Scientist: The target is a DUF2508 family protein from a Clostridiaceae bacterium: MTGQAIKQKPMFLGFLQRLGSSRAREAAKKAEHEEYMRELAENIRDAYMEWQNALANYETADCKEMIDYYAYRIKASEIRYEFLLRKAKEAKAQ

The starting nanobody is: QVQLVESGGGLVQVGGSLRLSCVVSGSDFYFATVGWYRQAPGKRREMVADINLLEQTDYAGSVKGRFTISRDNAKKTSYLQMNNVKPEDTGVYYCRLDADSIYWGQGTQVTVSS

Modelled complex:
């Protein structure tokens, strides 16, 4: 061991404290961004699957009401999907 | 029809390296989460690594820092780079695709010898 009781000089200790605080802040920001990206990836996948489901159901709909229903679902799903893709592009640029 | 074709398995010495590949066809690979699982004799199949469409990765604790998962969307291929392999890494490695459904590859044997 030996010099661990190495009484770090005040100047060196203050430097370490500043580095630790900055490092902790950066780590928290990175963790928050990674969590956002994971949630976004899941939402994009879900939106894509919902869009594909609406397309498939529209193809097999057999009355006017259900055809209209799935037509609206297709459009709504497309809008949500495009919105999420735009958000992903923004998040990658940050 | 979705197909997952694994390759790159074989015999490798302790501390050595091996790269596994999984080529996917018949699916929307770009939007899927691709993963690698493994199963040793008498044990349950366990997750090793996966990677989502935004390239966020997860690793089992036992392989973190030694294995790296990646994907090449143009080739519809996932890679598992296995470095510093250990005897406990021995098993059958399966590619898993989480897309419109869950699909599994046939598995490729990895054997780590001393």
């Amino acid at each position: 061991m030996t010099g661990q009781a190495i009484k770090q000089k005040p100047m060196f200790l203050g430097f370490l404290q500043r580095l630790g605080s900055s490092r902790a802040r950066e780590a928290a920001k990175k963790a928050e961004h990674e969590e956002y990206m994971r949630e976004l990836a899941e939402n994009i996948r879900d939106a894509y699957m919902e869009w594909q489901n609406a397309l498939a159901n529209y193809e097999t709909a057999d009355c006017k009401e259900m055809i209209d229903y799935y037509a609206y679902r297709i459009k709504a799903s497309e809008i949500r999907y495009e919105f999420l893709l735009r958000k992903a592009k923004e998040a990658k640029a940050q | 029809q979705v197909q997952l074709v694994e390759s790159g398995g074989g015999l490798v010495q302790v501390g050595g390296s091996l790269r596994l590949s999984c080529v996917v066809s018949g699916s929307d690979f770009y939007f899927a989460t691709v993963g690698w699982y493994r199963q040793a004799p008498g044990k349950r199949r366990e997750m090793v690594a996966d990677i989502n469409l935004l390239e966020q990765t997860d690793y089992a604790g036992s392989v973190k820092g030694r294995f790296t998962i990646s994907r090449d969307n143009a080739k519809k291929t996932s890679y598992l780079q296995m470095n510093n392999v250990k005897p406990e890494d021995t098993g059958v490695y399966y590619c898993r695709l989480d897309a419109d459904s869950i699909y599994w590859g046939q598995g490729t044997q990895v054997t780590v010898s001393s």

Colleague: The structures are computed, and every effect on binding is a prediction from the modelled interface rather than a measurement.

Scientist: Numbering sequentially along each chain, what does F31T+N52Y+L54Y do to the binder?

Colleague: In CDR1, F31 rests against target Y48 and Y81. In CDR2, N52 meets target A41, while L54 meets target M37, L40, A41 and A88. The variant is a poorer predicted binder, with no reliable pose, so the start remains the working design. Lost nonpolar contact or crowding by the tyrosines could be responsible.

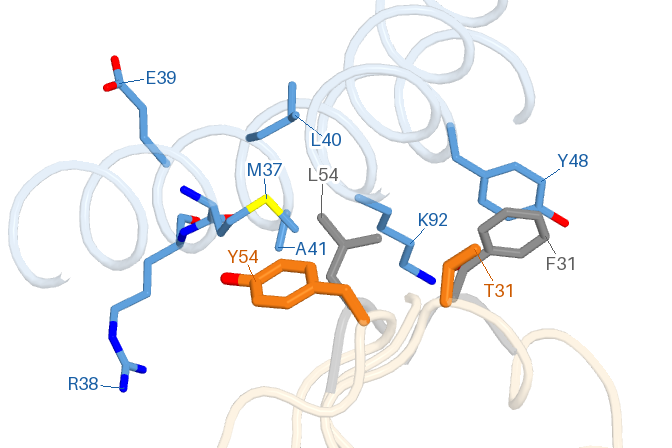
L54Y and F31T are overlaid on the earlier pose near target M37, A41 and Y48, with old side chains gray, new ones orange and target residues blue. Only one of the repeated predictions is pictured each time, with dashes for its possible hydrogen bonds; the text counts only contacts that most of the models share.

Scientist: What about Y30F+T33R+D100L?

Colleague: Y30 and T33 in CDR1 have no steady partners, and D100 in CDR3 grazes target M49. This is a better predicted binder and becomes the working design. The pose shifts: L100 lies against target Y48, R33 brushes target R45, and binder F31 gains a backbone hydrogen bond to that arginine. F30 still lacks a steady contact. Leucine plausibly suits an aromatic neighbor better than aspartate does, but no substitution can be credited alone.

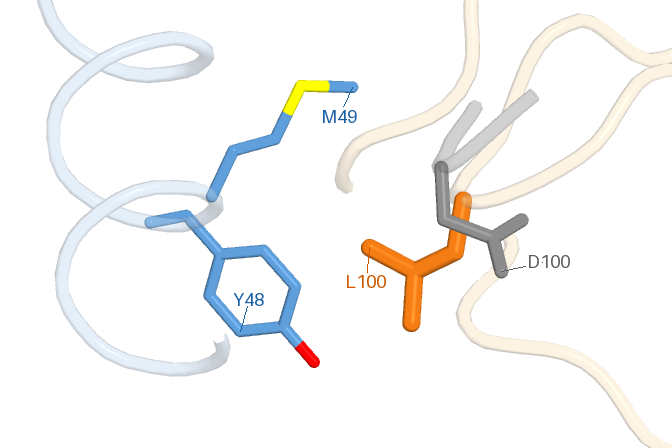
D100L is shown beside target Y48 and M49.

Scientist: And L54R, at the leucine touching target M37, L40, A41 and A88?

Colleague: That gives a far poorer predicted binder, which cannot be placed confidently. This nonpolar patch probably offers nothing to compensate for burying a charge.

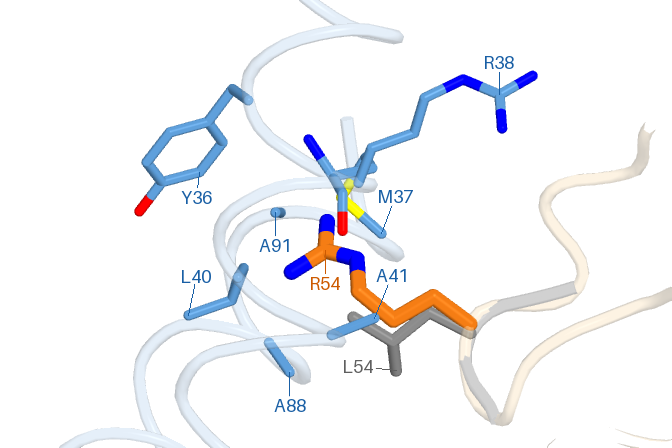
L54R is overlaid on the earlier pose near target M37, L40, A41 and A88.

Scientist: D28 in CDR1 hydrogen-bonds to target Y48. How does D28I fare?

Colleague: It is a much poorer predicted binder, and its pose is uncertain. Isoleucine's side chain cannot accept a hydrogen bond, which may explain the loss.

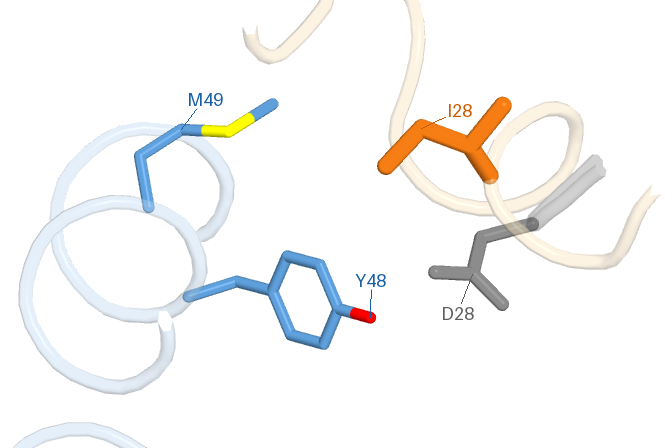
D28I appears with target Y48 and M49.

Scientist: What happens with A99W in CDR3?

Colleague: A99 only skims target R45 and M49. Tryptophan makes a poorer predicted binder without a dependable pose, perhaps because its double ring needs more room than this spot offers.

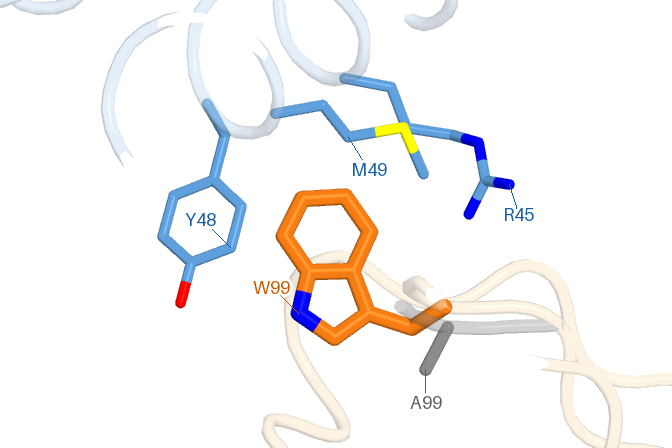
A99W is laid onto the earlier pose beside target R45, Y48 and M49.

Scientist: And Q56L in CDR2?

Colleague: Q56 lies against target M37 and R38. The variant is a far poorer predicted binder, and no clear placement emerges. Glutamine may fit because it offers both carbon atoms for packing and a polar tip compatible with the nearby arginine.

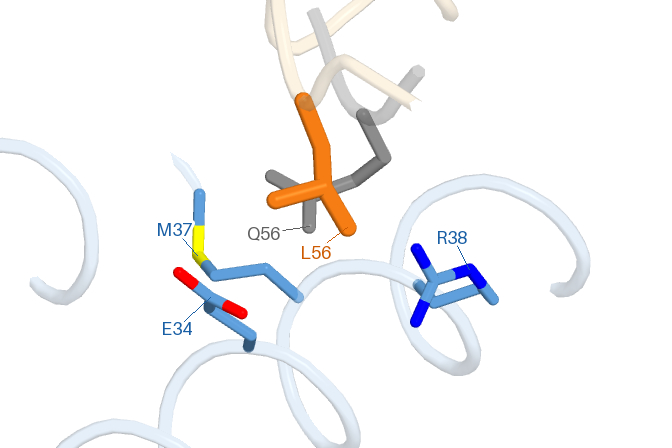
Q56L is shown with target E34, M37 and R38.

Scientist: What does D28F+F31Y+D98M change?

Colleague: D28 hydrogen-bonds to target Y48, and F31 contacts target Y48 and Y81. F31 and CDR3's D98 both make backbone hydrogen bonds to target R45, with D98 adding a salt bridge. The result is a much poorer predicted binder with no trustworthy pose. Removing two carboxylates that have polar partners is a likely cause, though the added hydroxyl could also matter.

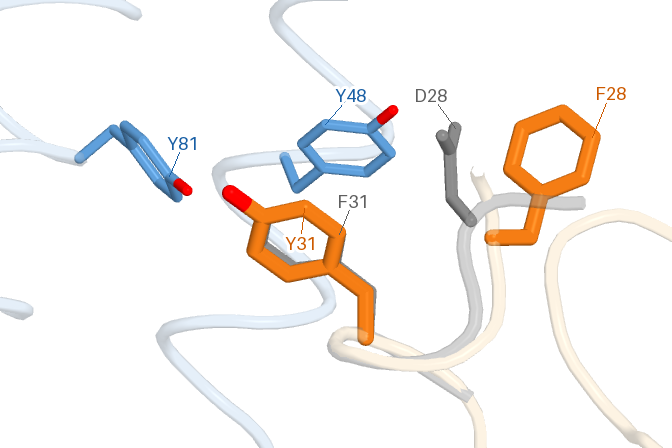
F31Y and D28F are overlaid on the earlier pose near target Y48 and Y81.

Scientist: What about F31I, replacing the ring that meets target Y48 and Y81?

Colleague: It is a far better predicted binder and becomes the working design. I31 nestles against target I44, R45 and Y48, keeping the backbone hydrogen bond to R45, while binder L100 gains packing against target M49. A compact, branched side chain seems to fit this helix surface better than a flat ring.

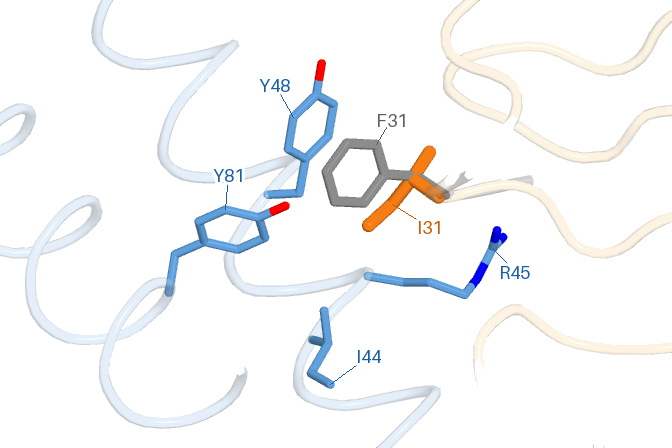
F31I is shown among target I44, R45, Y48 and Y81.

Scientist: And A99V, where alanine skims target R45 and M49?

Colleague: As a predicted binder it is about equal, so the working design keeps alanine. Valine only brushes target R45, Y48 and M49. The position apparently tolerates modest growth without gaining from it.

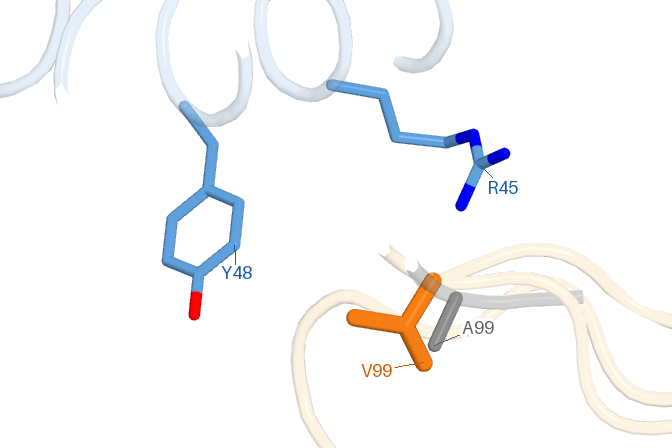
A99V appears beside target R45 and Y48.

Scientist: How does I31W compare, given isoleucine's contacts with target I44, R45 and Y48?

Colleague: Tryptophan yields a far poorer predicted binder. It contacts target Y48 and Y81 and hydrogen-bonds to Y81, but gives up I44 and R45, while binder L100 loses its packing against target Y48. The new bond apparently cannot repay the loss of a close fit.

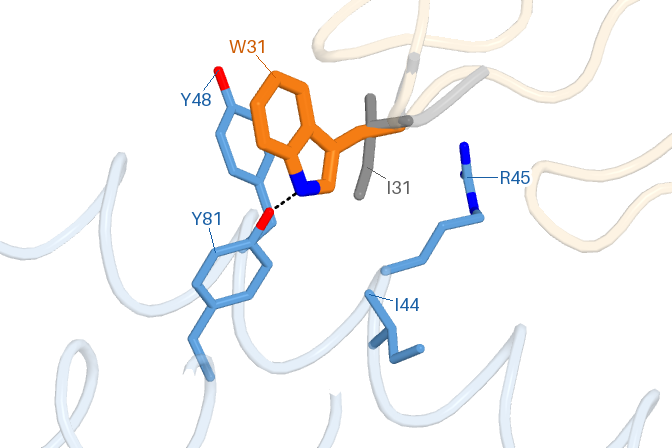
I31W is shown among target I44, R45, Y48 and Y81.

Scientist: What about R33T+T57P+I102T?

Colleague: R33 now sits near the like charge of target R38, to which CDR2's T57 makes a backbone hydrogen bond. I102 in CDR3 has no steady partner. Together the substitutions make a much poorer predicted binder. In a shifted pose, T33 grazes target K92, and neither P57 nor T102 holds a contact. Binder F30 reaches target Y48, but D28 loses its bond there, and I31 loses its packing with target I44 and its bond to R45. Proline may distort the backbone, although its effect is not isolated.

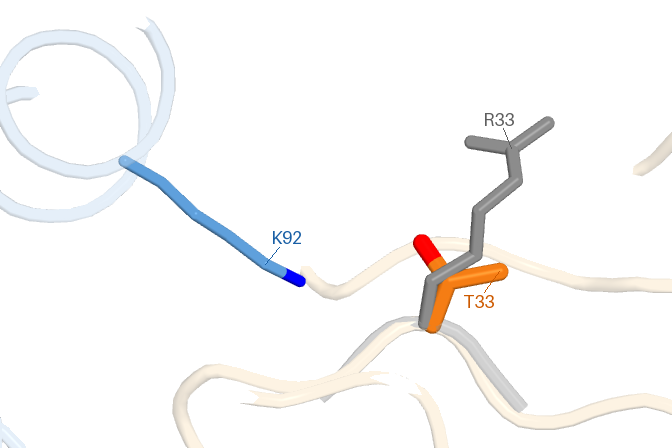
R33T is shown near target K92, with the old binder laid onto the new pose.

Scientist: And I31M+Q56F+D98N?

Colleague: I31 fits against target I44, R45 and Y48, Q56 meets target M37 and R38, and D98 pairs with target R45. This is a far poorer predicted binder, with an unresolved placement. Asparagine lacks the charge for a salt bridge, and either of the other substitutions might disturb packing.

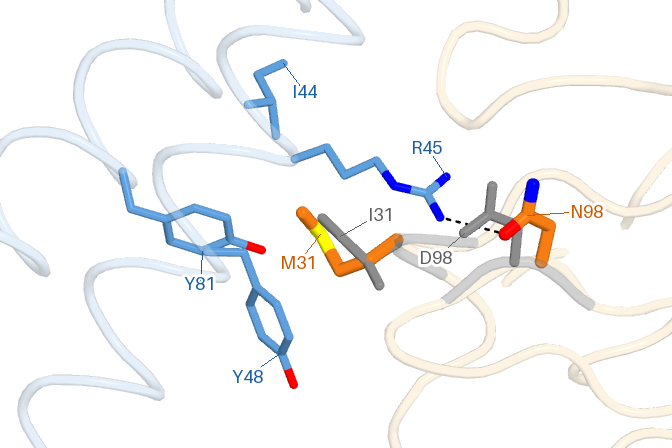
I31M and D98N appear with target I44, R45, Y48 and Y81.

Scientist: L53 in CDR2 rests on target A41, I44 and R45. What does L53Y do?

Colleague: A much poorer predicted binder results, without a reliable pose. Tyrosine may be too long and rigid for the space leucine fills.

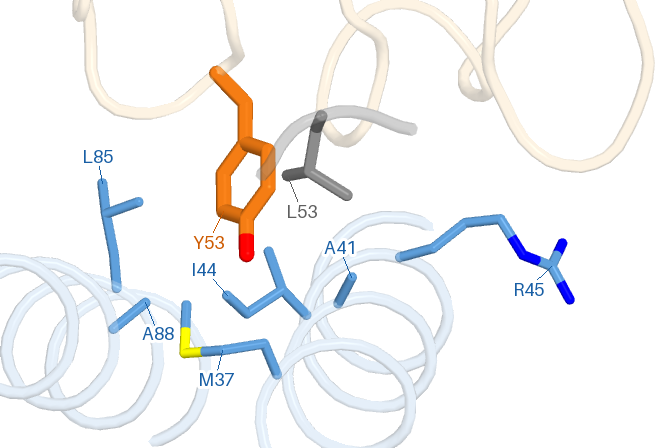
L53Y is shown near target A41, I44, R45 and L85.

Scientist: How does R33K+D58F+D98G fare?

Colleague: R33 lies near target R38, which forms a salt bridge with CDR2's D58, and D98 bridges to target R45. The variant is a far poorer predicted binder. K33 just reaches target E42, F58 has no steady partner, and G98 grazes target R45, which loses its backbone bond with binder I31. Losing both salt bridges is the likeliest explanation.

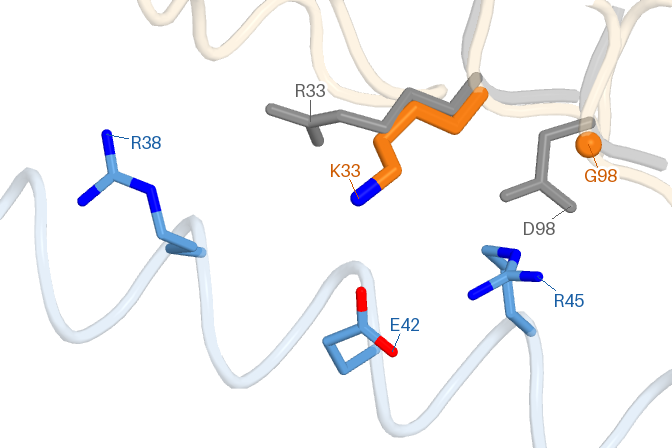
D98G and R33K are shown with target R38, E42 and R45.

Scientist: What about A32Y in CDR1, where alanine lightly touches target R45?

Colleague: It makes a much poorer predicted binder. Tyrosine merely brushes target R45 and Y48. Meanwhile, target R45 loses its backbone bond with binder I31 and its packing with L53, and binder L100 comes off target Y48. The added bulk seems to dislodge its neighbors.

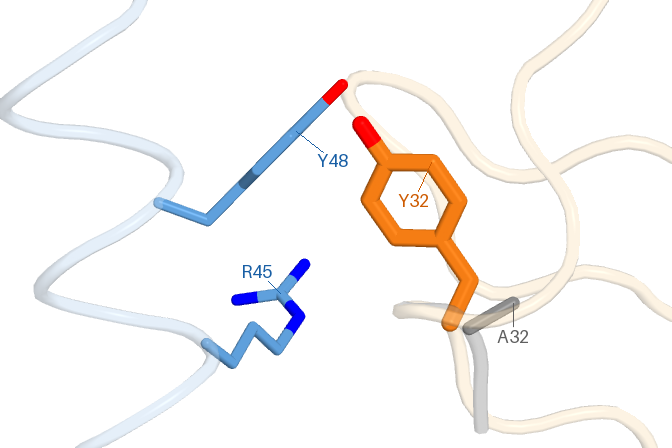
A32Y appears beside target R45 and Y48.

Scientist: And L54E?

Colleague: L54 now contacts target M37, L40, A41, I44 and A88. With glutamate, the nanobody is a far poorer predicted binder and has no convincing pose. Taken with L54R, this suggests the patch disfavors either charge.

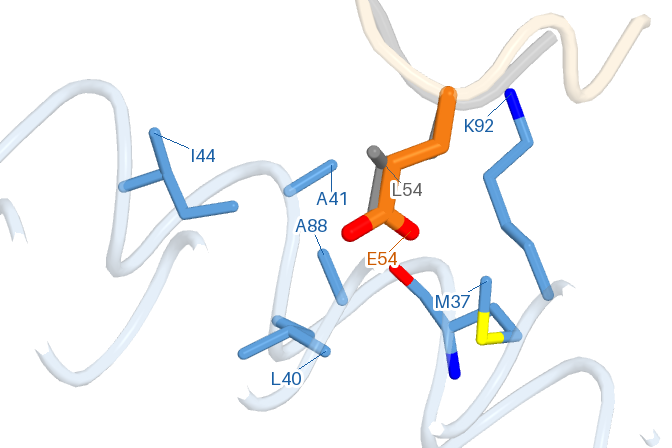
L54E is overlaid on the earlier pose near target M37, L40, A41, I44 and A88.

Scientist: What comes of D28G+D98Y+L100S?

Colleague: D28 bonds to and rests against target Y48, D98 pairs with target R45, and L100 covers target Y48, M49 and Q52. The combination is a much poorer predicted binder, too uncertain in pose to assign contacts. It probably sacrifices polar bonds and nonpolar packing at once.

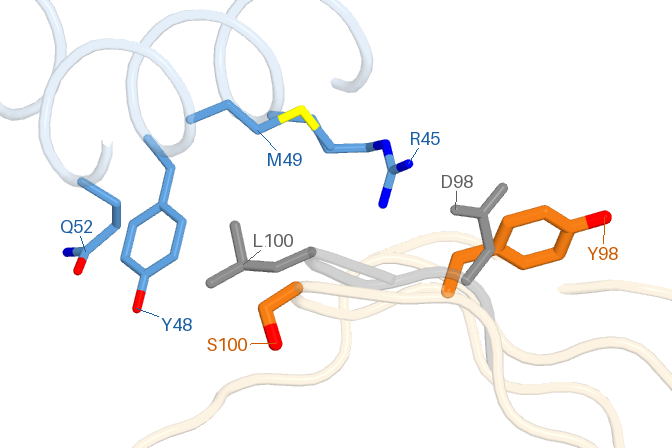
L100S and D98Y are laid onto the earlier pose beside target R45, Y48, M49 and Q52.

Scientist: And R33W+L54Y+Q56S?

Colleague: R33 neighbors target R38, L54 fills the nonpolar patch, and Q56 meets target M37 and R38. This variant is a far poorer predicted binder with no settled placement. Both variants containing L54Y lose ground, which hints at crowding, but neither isolates it.

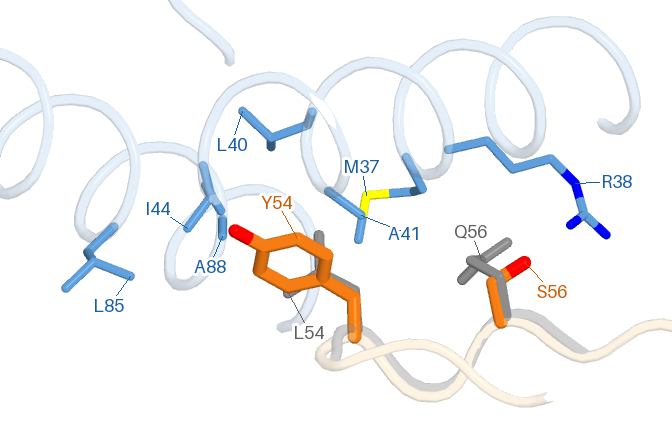
L54Y and Q56S are overlaid on the earlier pose near target M37, R38, L40 and A41.

Scientist: What does T57Q do, given threonine's backbone hydrogen bond to target R38?

Colleague: It is a comparable predicted binder, so threonine stays. Glutamine keeps the bond, presumably because a backbone interaction depends little on which of these side chains is present.

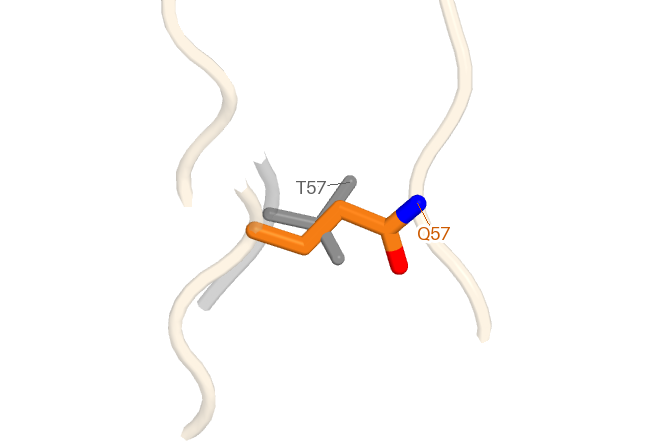
T57Q is shown with no target residue close enough to draw.

Scientist: Which design is best overall?

Colleague: The one carrying Y30F+F31I+T33R+D100L. It is a far better predicted binder than the start, with a moderately confident modelled interface: QVQLVESGGGLVQVGGSLRLSCVVSGSDFFIARVGWYRQAPGKRREMVADINLLEQTDYAGSVKGRFTISRDNAKKTSYLQMNNVKPEDTGVYYCRLDALSIYWGQGTQVTVSS

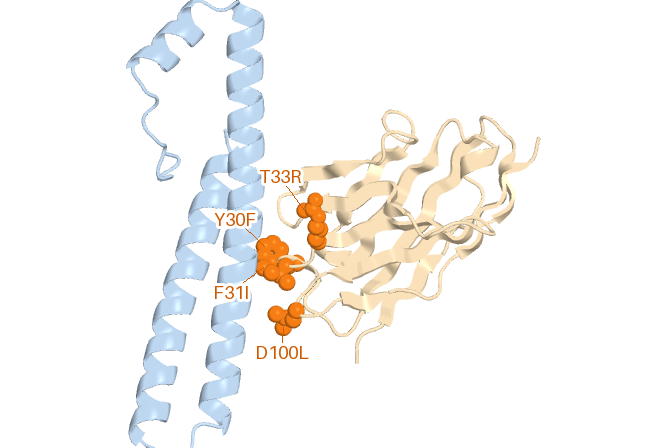
The final complex shows the target in pale blue and the binder in pale orange, with side chains that differ from the start as orange spheres.

Scientist: What does this target want from a binder?

Colleague: The predictions favor branched, nonpolar side chains along its helices. Binder I31 fits target I44, R45 and Y48, and gives the clearest single gain. L53 and L54 cover the patch around target A41 and I44. L100 lies over target Y48, M49 and Q52, and F30 ends up against target L85, though neither is tested alone.

Around that core, they favor aspartates with polar partners: binder D28 for target Y48, D58 for target R38 and D98 for target R45. The evidence for the two salt bridges comes from combined substitutions. Binder position 56 prefers glutamine to leucine, while 57 keeps its backbone bond with either threonine or glutamine.

They disfavor charge at binder position 54, stripping away those aspartates, and bulky aromatics at 31, 32, 53 or 99, even where the existing residue makes little contact.